# Designing an antibody Fv against enamine/imine deaminase

The target was enamine/imine deaminase: MSKINRHGNNPVLSNAVEYHNFVFLAGVTADDLSQDVVGQTKQILARIDELLEVYGTDKTRLLQAQVWLKDIRDRDALNKEWVSWLPEGGAPVRACVEANMADPRHLVEIMITACR

The starting design was an antibody Fv: VH: QVQLQQSGAEVKKPGESLKISCKGSGYNFEYSYIGWVRQMPGKGLEWMGIIYPSNSKTRYSPSFQGQVTISADKSISTAYMQWSSLKASDTAMYYCARVIRFSFSYYSDGHSRWAFIWGQGTMVTVSS VL: DIQMTQSPSTLSASVGDRVTITCRASQSIGNSLAWYQQKPGKAPKLLIYQANDLLSGVPSRFSGSESGTEFTLTISSLQPDDFATYYCQQSYSEPVTFGQGTKLEIK

Predicted structure:
């Protein structure tokens, strides 16, 4: 039975899980919640780049993304940053939906799966 | 290539001011944490503080609070450490580092899990 | 502040040996522990993060483990390139603190 590698886990969740060559990241939110949806998205995408690097992969290996927006009307603003961040032809499968998140100031949260 | 390039070695006298730099390239400097670590000659590593260039929010180790100033200019992807009046005891190697934080989910246990990816260091020598 | 105590201070070993370096935290820190290798005149290099996660590109002869507040770095078969000083680092709470270092000398 293949081993599941869990990183940064507590009783509720793991920050990352590795299984075979897949890397599953927990949802990422911005650190500076005073910024607007564009600023929060840029913080999240930079954080995802760092985490993928540490797990030996990068955004050319994205498989799946989940995007939650506090206000779905911000989707075009998010998409502009998302497309600019993605490598050409490298978009993952994605759902982008409206949701309330853990903090009222959370405007966006992104969860990524990539492979090595 | 992701890289931190630190400014060159400095030889100074007590009482002089100094500002050393740490330039990041190959990644999004503005939205990535930069930490600073001191290593006195022949000694271990001492964390000095951390900055988030996007908002310039800075936290210091209590041992260094008020002793140095950490800053960043995100427009040129550069972080700085500054002394207003150097002492001989400031003679050390100073490293900047990218701080990778693994406690990134809001629902995590609230404790930090950091790892440092280091620049090459700046040697500062303060002598009469 | 959380103190990190490394042992031994100096370790002499031969190529091919299994070596173990120990780091003890003054309180529980979960897995908020990293290991670094530093060669003379060079910046530290990250080996292990979150106590036992090997950074991509680091040789598989390096491993980390934890038991309570005690953490170990193990090199399974020492190579000449492994001559260096090793530091542990906690980040459970600020200030971030490092162990005092273990100098690994190859005979």
């Amino acid at each position: 039975m293949s081993k599941i590698n869990r990183h940064g886990n507590n009783p509720v969740l793991s920050n990352a899980v590795e299984y075979h060559n897949f890397v599953f990241l927990a949802g990422v939110t911005a650190d500076d919640l005073s910024q607007d949806v564009v600023g929060q998205t840029k913080q999240i995408l930079a954080r995802i780049d760092e985490l993928l690097e540490v797990y030996g992969t990068d955004k050319t290996r994205l498989l799946q993304a989940q995007v939650w927006l506090k206000d779905i009307r911000d989707r075009d603003a998010l998409n502009k940053e998302w497309v600019s961040w993605l490598p050409e032809g490298g978009a993952p499968v994605r759902a982008c939906v409206e949701a309330n998140m853990a903090d009222p100031r959370h405007l966006v949260e992104i969860m990524i799966t990539a492979c090595r | 290539q992701v890289q931190l390039q630190q400014s060159g070695a400095e030889v100074k006298k007590p009482g002089e001011s100094l500002k050393i730099s740490c330039k990041g390239s190959g990644y999004n400097f503005e939205y990535s944490y930069i930490g600073w670590v001191r290593q006195m000659p022949g000694k271990g590593l001492e964390w000095m503080g951390i900055i988030y260039p996007s908002n310039s929010k800075t936290r210091y180790s209590p041992s260094f609070q008020g002793q140095v100033t950490i800053s960043a200019d995100k427009s040129i992807s550069t972080a700085y450490m500054q002394w207003s009046s150097l002492k001989a005891s400031d003679t050390a190697m100073y490293y900047c580092a990218r701080v990778i934080r693994f406690s990134f989910s809001y629902y995590s246990d609230g404790h930090s899990r950091w790892a440092f990816i280091w620049g090459q260091g700046t040697m500062v020598t303060v002598s009469s | 502040d959380i103190q990190m105590t490394q042992s031994p201070s100096t370790l002499s070993a031969s190529v091919g040996d299994r070596v173990t370096i120990t780091c003890r935290a003054s309180q529980s820190i979960g897995n908020s522990l990293a290991w670094y290798q530093q060669k003379p005149g060079k910046a530290p290099k990250l080996l292990i993060y979150q106590a036992n996660d090997l950074l991509s590109g680091v040789p598989s002869r390096f491993s980390g483990s934890e038991s309570g507040t005690e953490f170990t770095l193990t090199i399974s078969s020492l190579q000449p390139d492994d001559f260096a000083t090793y530091y542990c680092q906690q980040s459970y709470s600020e200030p971030v603190t490092f162990g005092q270092g273990t100098k690994l000398e190859i005979k």

Residues are numbered sequentially along each chain. Structures and binding outcomes were all computed, with none measured in the laboratory.

The heavy-chain CDR-H3 loop ran from the target helix carrying Arg47, Glu50 and Val54, past target Asn15, to the target loop around Ala102. CDR-H1 and CDR-H2 met the target near Asp31 and Gln43, while the light chain touched target His7, Val54 and Tyr55. Each mutant was built on the best design so far, called the template.

1. Versus the starting template, heavy-chain Tyr33Ala+Phe104Leu+Tyr106Leu was predicted to be the weaker binder. Ala33 no longer reached target Asp31. In CDR-H3, Leu104 kept target Asn15, Arg47 and Leu51 but lost Ala26 and Val28, and Leu106 kept target Ala102 but lost Asp103 and His106. The smaller side chains probably covered too little surface, though no single mutation could be blamed. The template stayed.

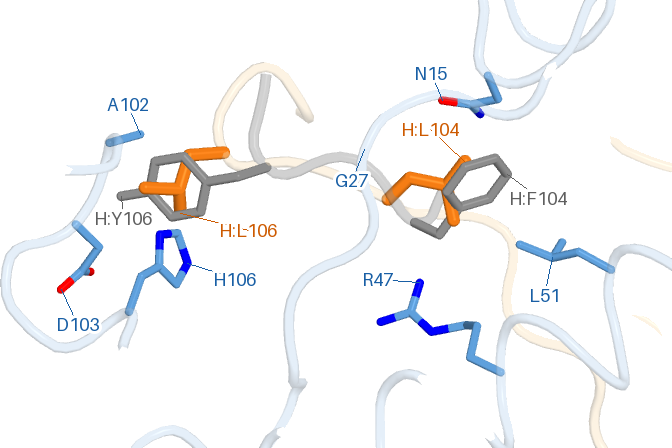
Heavy-chain Phe104Leu and Tyr106Leu near target Asn15, Leu51, Ala102 and His106, with old side chains gray, new ones orange and target residues blue. Throughout, dashed lines are the polar contacts of just the one model drawn; the text goes by what most predictions agree on, which may be fewer bonds.

2. For heavy-chain Arg101Lys+Phe102Leu, the predicted strength of binding grew. Arg101 had formed a salt bridge with target Asp31 but lay against the like-charged target Arg47; Lys101 only grazed both. Leu102 kept target Val54 while giving up Leu51 and a backbone hydrogen bond to Asn15. Heavy-chain Phe104 and Ser105 gained backbone hydrogen bonds to that asparagine, so the loop may have settled more favorably. This mutant became the template.

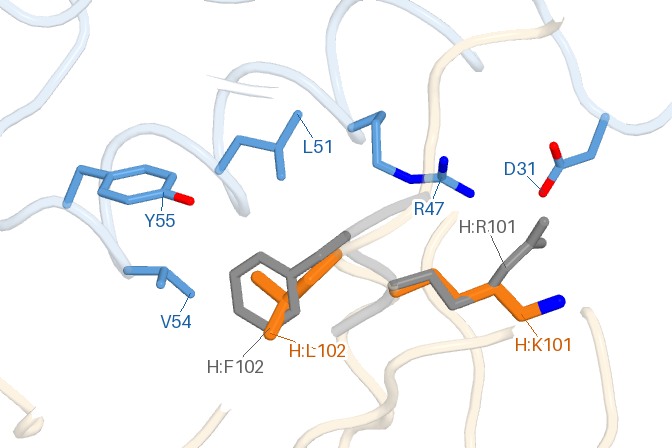
Heavy-chain Arg101Lys and Phe102Leu near target Asp31, Arg47, Leu51 and Val54.

3. Given heavy-chain Ser105Ala plus light-chain Asp53Leu, modelled binding stayed about level. Ala105 packed on target Leu13 and kept the backbone hydrogen bond to target Asn15, suggesting that the serine hydroxyl was dispensable. Light-chain Leu53 still lay against target His7, without the aspartate's hydrogen bond. Neither mutation was kept.

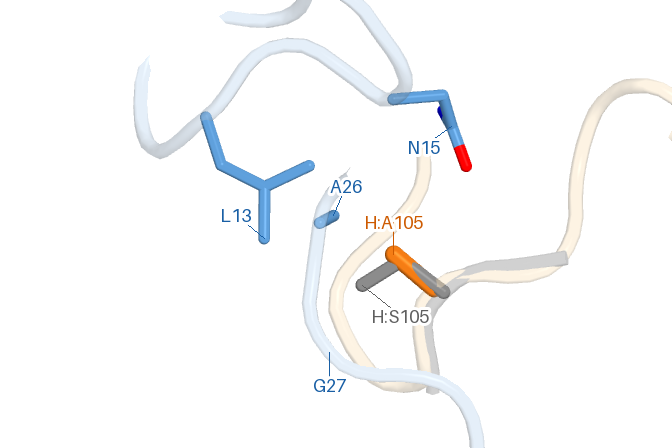
Heavy-chain Ser105Ala near target Leu13 and Asn15.

4. Against the template, heavy-chain Trp114Ile plus light-chain Asn31Asp+Asp53Ser was predicted to bind about equally well. Heavy-chain position 114 had no steady contact either way, and light-chain Asp31 merely brushed target Gly8. Light-chain Ser53 preserved the hydrogen bond to target His7 but not the packing, so a negative charge seemed unnecessary there. The template was unchanged.

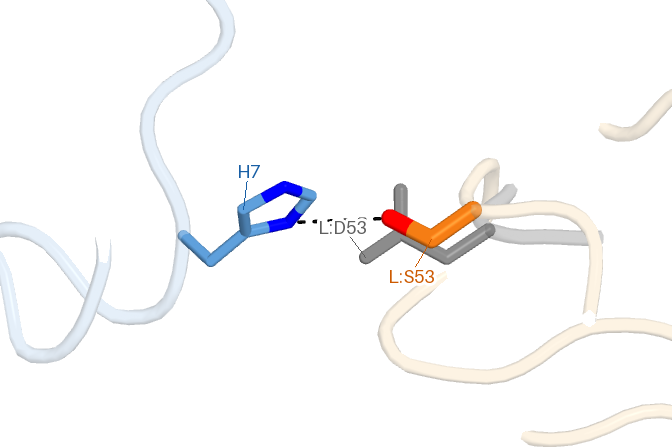
Light-chain Asp53Ser beside target His7.

5. With heavy-chain Ser32Phe+Ser105Pro+Ser108Gly, the computed strength of binding shrank sharply. Phe32 replaced a hydrogen bond to target Glu50 with packing on Ala46 and Glu50. Pro105 lost target Leu13 and Asn15, Gly108 lost the serine's hydrogen bond to Asn15, and heavy-chain Phe104 lost its backbone bond there too. Proline restricts the backbone and lacks an amide hydrogen, which may have helped undo this network. The mutant was discarded.

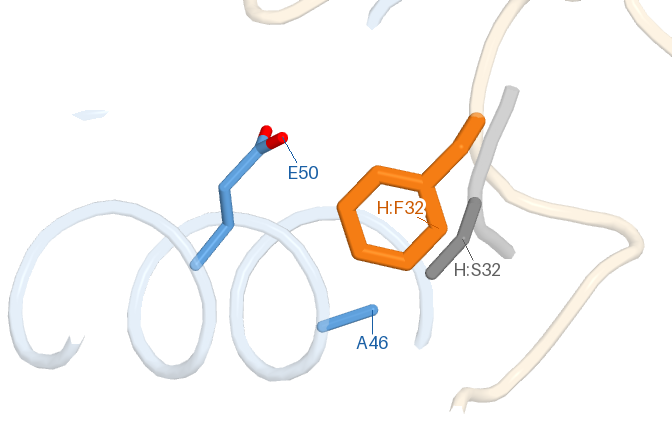
Heavy-chain Ser32Phe near target Ala46 and Glu50.

6. Given heavy-chain Tyr52Phe+Arg113Asp+Ala115Ile, predicted binding rose. Phe52 in CDR-H2 packed on target Gln43 as the tyrosine had. In CDR-H3, position 113 remained out of steady contact, and Ile115 only skimmed target Val54. Elsewhere, heavy-chain Lys101 formed a salt bridge with target Asp31 and light-chain Gln50 packed on target His7. That bridge had also appeared in mutants 4 and 5, so the contacts did not readily explain the gain. All three mutations entered the template.

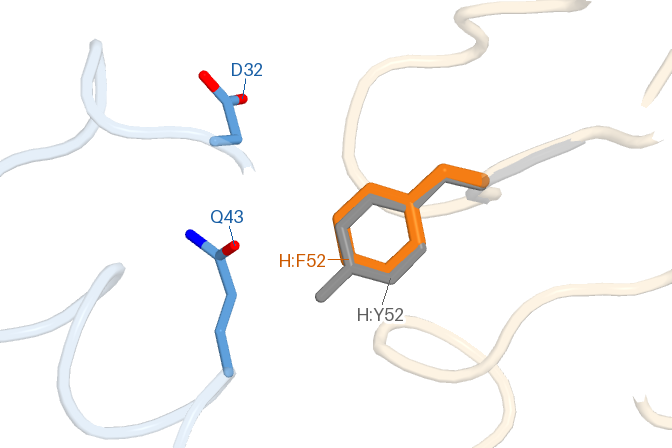
Heavy-chain Tyr52Phe near target Asp32 and Gln43.

7. Versus the new template, heavy-chain Ile100Glu+Ser105Ile+Tyr106Ile was expected to be much the weaker binder. Ile100 had packed on target Glu50 and Val54; Glu100 lost the valine and brought negative charge close to target Glu53. Ile105 lost target Leu13 and Asn15, and Ile106 scarcely reached the target loop that tyrosine had covered. Repulsion and poorer fit could both have contributed. The template stood.

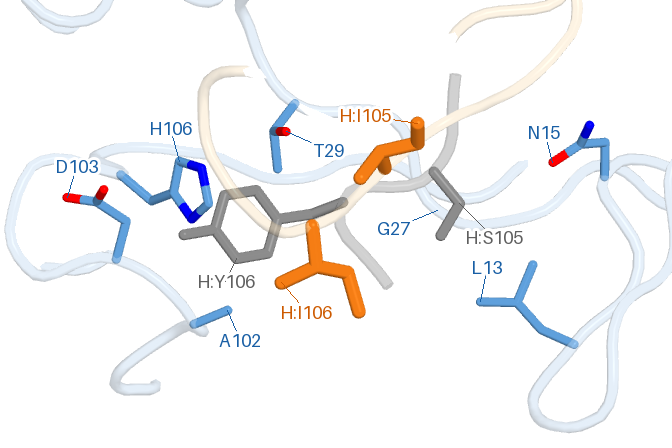
Heavy-chain Ser105Ile and Tyr106Ile near target Leu13, Asn15, Ala102 and His106.

8. For heavy-chain Tyr31Asn plus light-chain Tyr49Trp, the predicted strength of binding persisted, roughly unchanged. Asn31 in CDR-H1 packed on target Lys42 and Gln43 just as tyrosine had, suggesting that no ring was required. Light-chain Trp49, a framework residue, retained target Val54 and Tyr55 and added His7, while light-chain Gln50 lost that histidine. Neither mutation was carried forward.

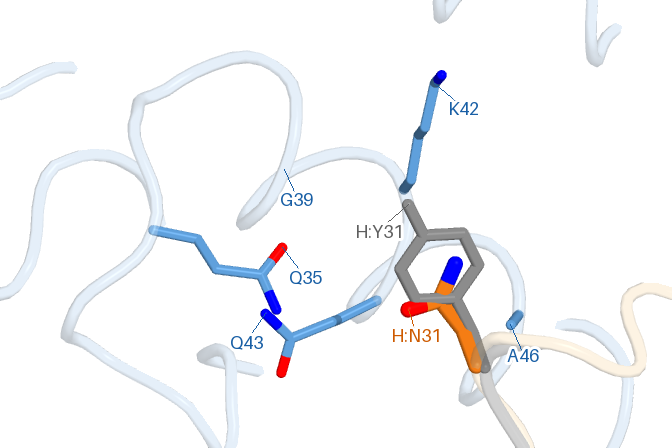
Heavy-chain Tyr31Asn near target Lys42 and Gln43.

9. Given heavy-chain Ile100Arg+Tyr106Trp, modelled binding dropped steeply. Arg100 kept the isoleucine's packing and formed a salt bridge with target Glu53, but heavy-chain Arg98 switched from that glutamate to target Glu50. Trp106 held target Ala102 while losing Asp103 and His106. The Fv shifted on the target, and heavy-chain Lys101 and Leu102 lost target Asp31 and Val54, respectively. The new bridge apparently could not offset this rearrangement, and the template remained.

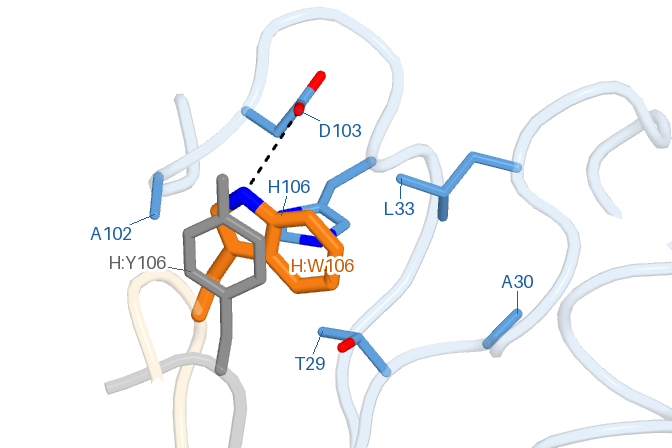
Heavy-chain Tyr106Trp near target Ala102, Asp103 and His106.

10. Compared with the template, heavy-chain Tyr31Trp+Ile100Lys+Ser105Asp was predicted to be a far weaker binder. Trp31 extended the tyrosine's packing to target Gln35 and Gly39, and Lys100 traded target Val54 for a salt bridge with Glu53. Asp105 left target Leu13 and Asn15 and sat near the like-charged target Asp31, while heavy-chain Phe104 lost its backbone bond to Asn15. These losses probably outweighed the added contacts. Nothing was kept.

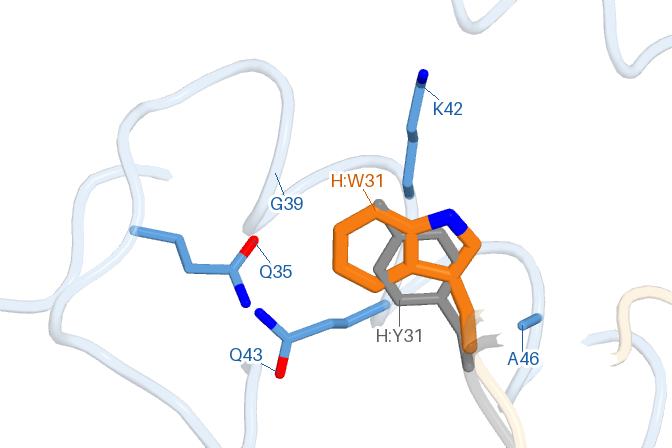
Heavy-chain Tyr31Trp near target Gln35, Gly39, Lys42 and Gln43.

11. For heavy-chain Tyr31Leu plus light-chain Leu55Met, the expected strength of binding shrank. Leu31 kept target Lys42 and Gln43 and added Ala46, and light-chain Met55 packed on target Val54, which leucine had only brushed. However, heavy-chain Phe52 and Ser54 lost target Gln43 and Gln35, respectively, and the backbone bond to target Asn15 moved from heavy-chain Phe104 to Leu102. The cost seemed to lie away from the mutated sites. The template was retained.

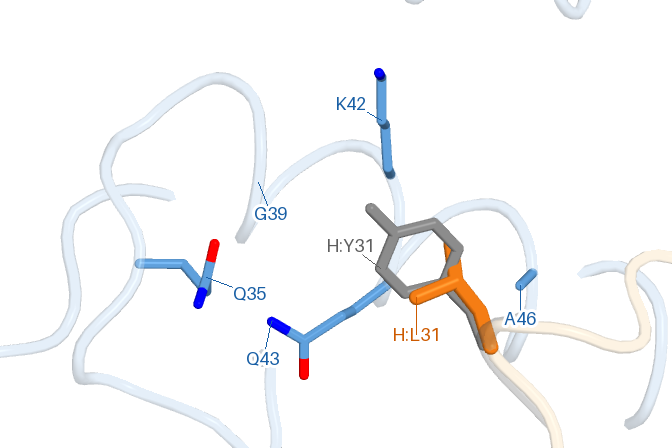
Heavy-chain Tyr31Leu near target Lys42, Gln43 and Ala46.

12. Given heavy-chain Leu102Arg+Ser108His, computed binding dropped. Arg102 left target Val54 to pack on Asn15 and Leu51 and hydrogen-bond to Tyr55. His108 lost the serine's hydrogen bond to target Asn15, heavy-chain Phe104 lost its backbone bond there and its packing on target Ala26, and heavy-chain Lys101 lost its salt bridge. The larger side chains may have unseated the loop. The mutant was set aside.

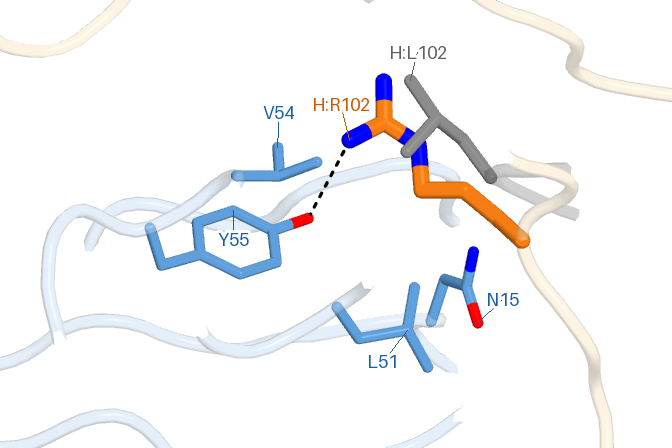
Heavy-chain Leu102Arg near target Asn15, Leu51, Val54 and Tyr55.

13. Versus the template, heavy-chain Arg98Tyr plus light-chain Gln50Tyr was predicted to bind more weakly. Heavy-chain Tyr98 packed on and hydrogen-bonded to target Glu50, but gave up the arginine's salt bridge with Glu53. Light-chain Tyr50 kept target His7 and added Gly8. Losing a positive charge beside this acidic helix face was a plausible cause, though it was not tested alone. The template stayed.

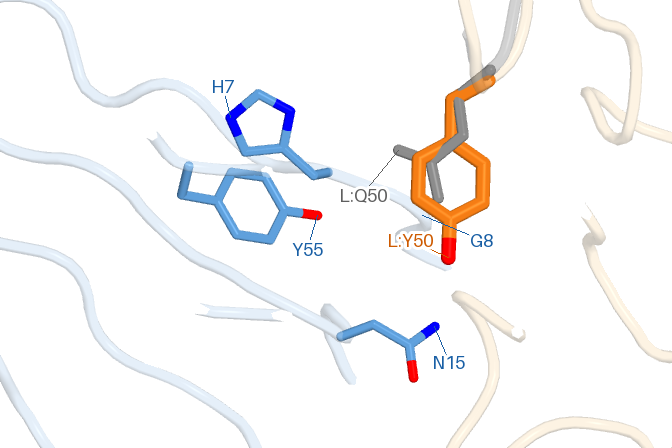
Light-chain Gln50Tyr near target His7 and Gly8.

14. For heavy-chain Ile100Tyr+Ser103His plus light-chain Asp53Asn, the predicted strength of binding held about steady. Tyr100 kept target Glu50 and Val54 and added packing and a hydrogen bond to Glu53, suggesting room for a larger uncharged residue. Heavy-chain His103 packed on target Gly8, whereas serine had only grazed Asn15. Light-chain Asn53 engaged target His7 as aspartate had, but heavy-chain Lys101 lost its salt bridge. The mutations were not adopted.

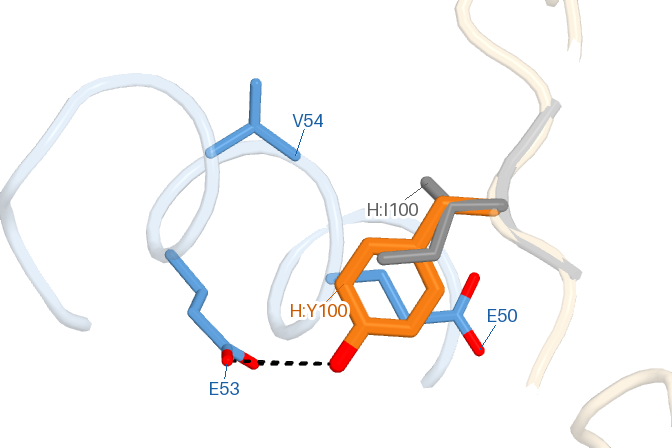
Heavy-chain Ile100Tyr near target Glu50, Glu53 and Val54.

The best design was mutant 6, carrying heavy-chain Tyr52Phe+Arg101Lys+Phe102Leu+Arg113Asp+Ala115Ile. It had a confidently modelled interface and was predicted to bind far better than the start.

Its sequence was: VH: QVQLQQSGAEVKKPGESLKISCKGSGYNFEYSYIGWVRQMPGKGLEWMGIIFPSNSKTRYSPSFQGQVTISADKSISTAYMQWSSLKASDTAMYYCARVIKLSFSYYSDGHSDWIFIWGQGTMVTVSS VL: DIQMTQSPSTLSASVGDRVTITCRASQSIGNSLAWYQQKPGKAPKLLIYQANDLLSGVPSRFSGSESGTEFTLTISSLQPDDFATYYCQQSYSEPVTFGQGTKLEIK

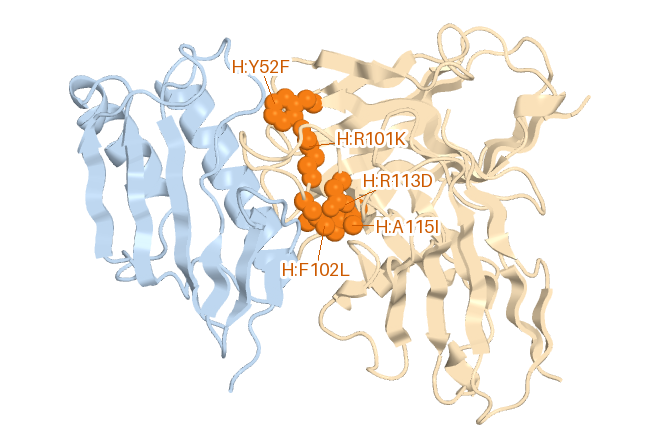
The whole final complex, with the target pale blue, the binder pale orange and side chains that differ from the start as orange spheres.

Because mutations came in groups, preferences at single positions remained inferences. The predictions favored an interface carried by heavy-chain CDR-H3, with Phe104 over target Ala26, Val28 and Leu51, and Tyr106 against target Ala102, Asp103 and His106. They favored hydrogen bonds to target Asn15 from the backbone at 104 and 105 and from Ser108, with a small serine or alanine at 105. Along the target helix, they favored heavy-chain Ser32 at Glu50, Arg98 at Glu53, and uncharged Ile100 or Tyr100 alongside Leu102 at Val54, with Lys101 reaching target Asp31. Light-chain position 53 tolerated varied side chains.

The predictions argued against a charge at heavy-chain 100, proline, isoleucine or aspartate at 105, and leucine, isoleucine or tryptophan at 106. They also disfavored added contacts that came at the expense of the hydrogen bonds around target Asn15.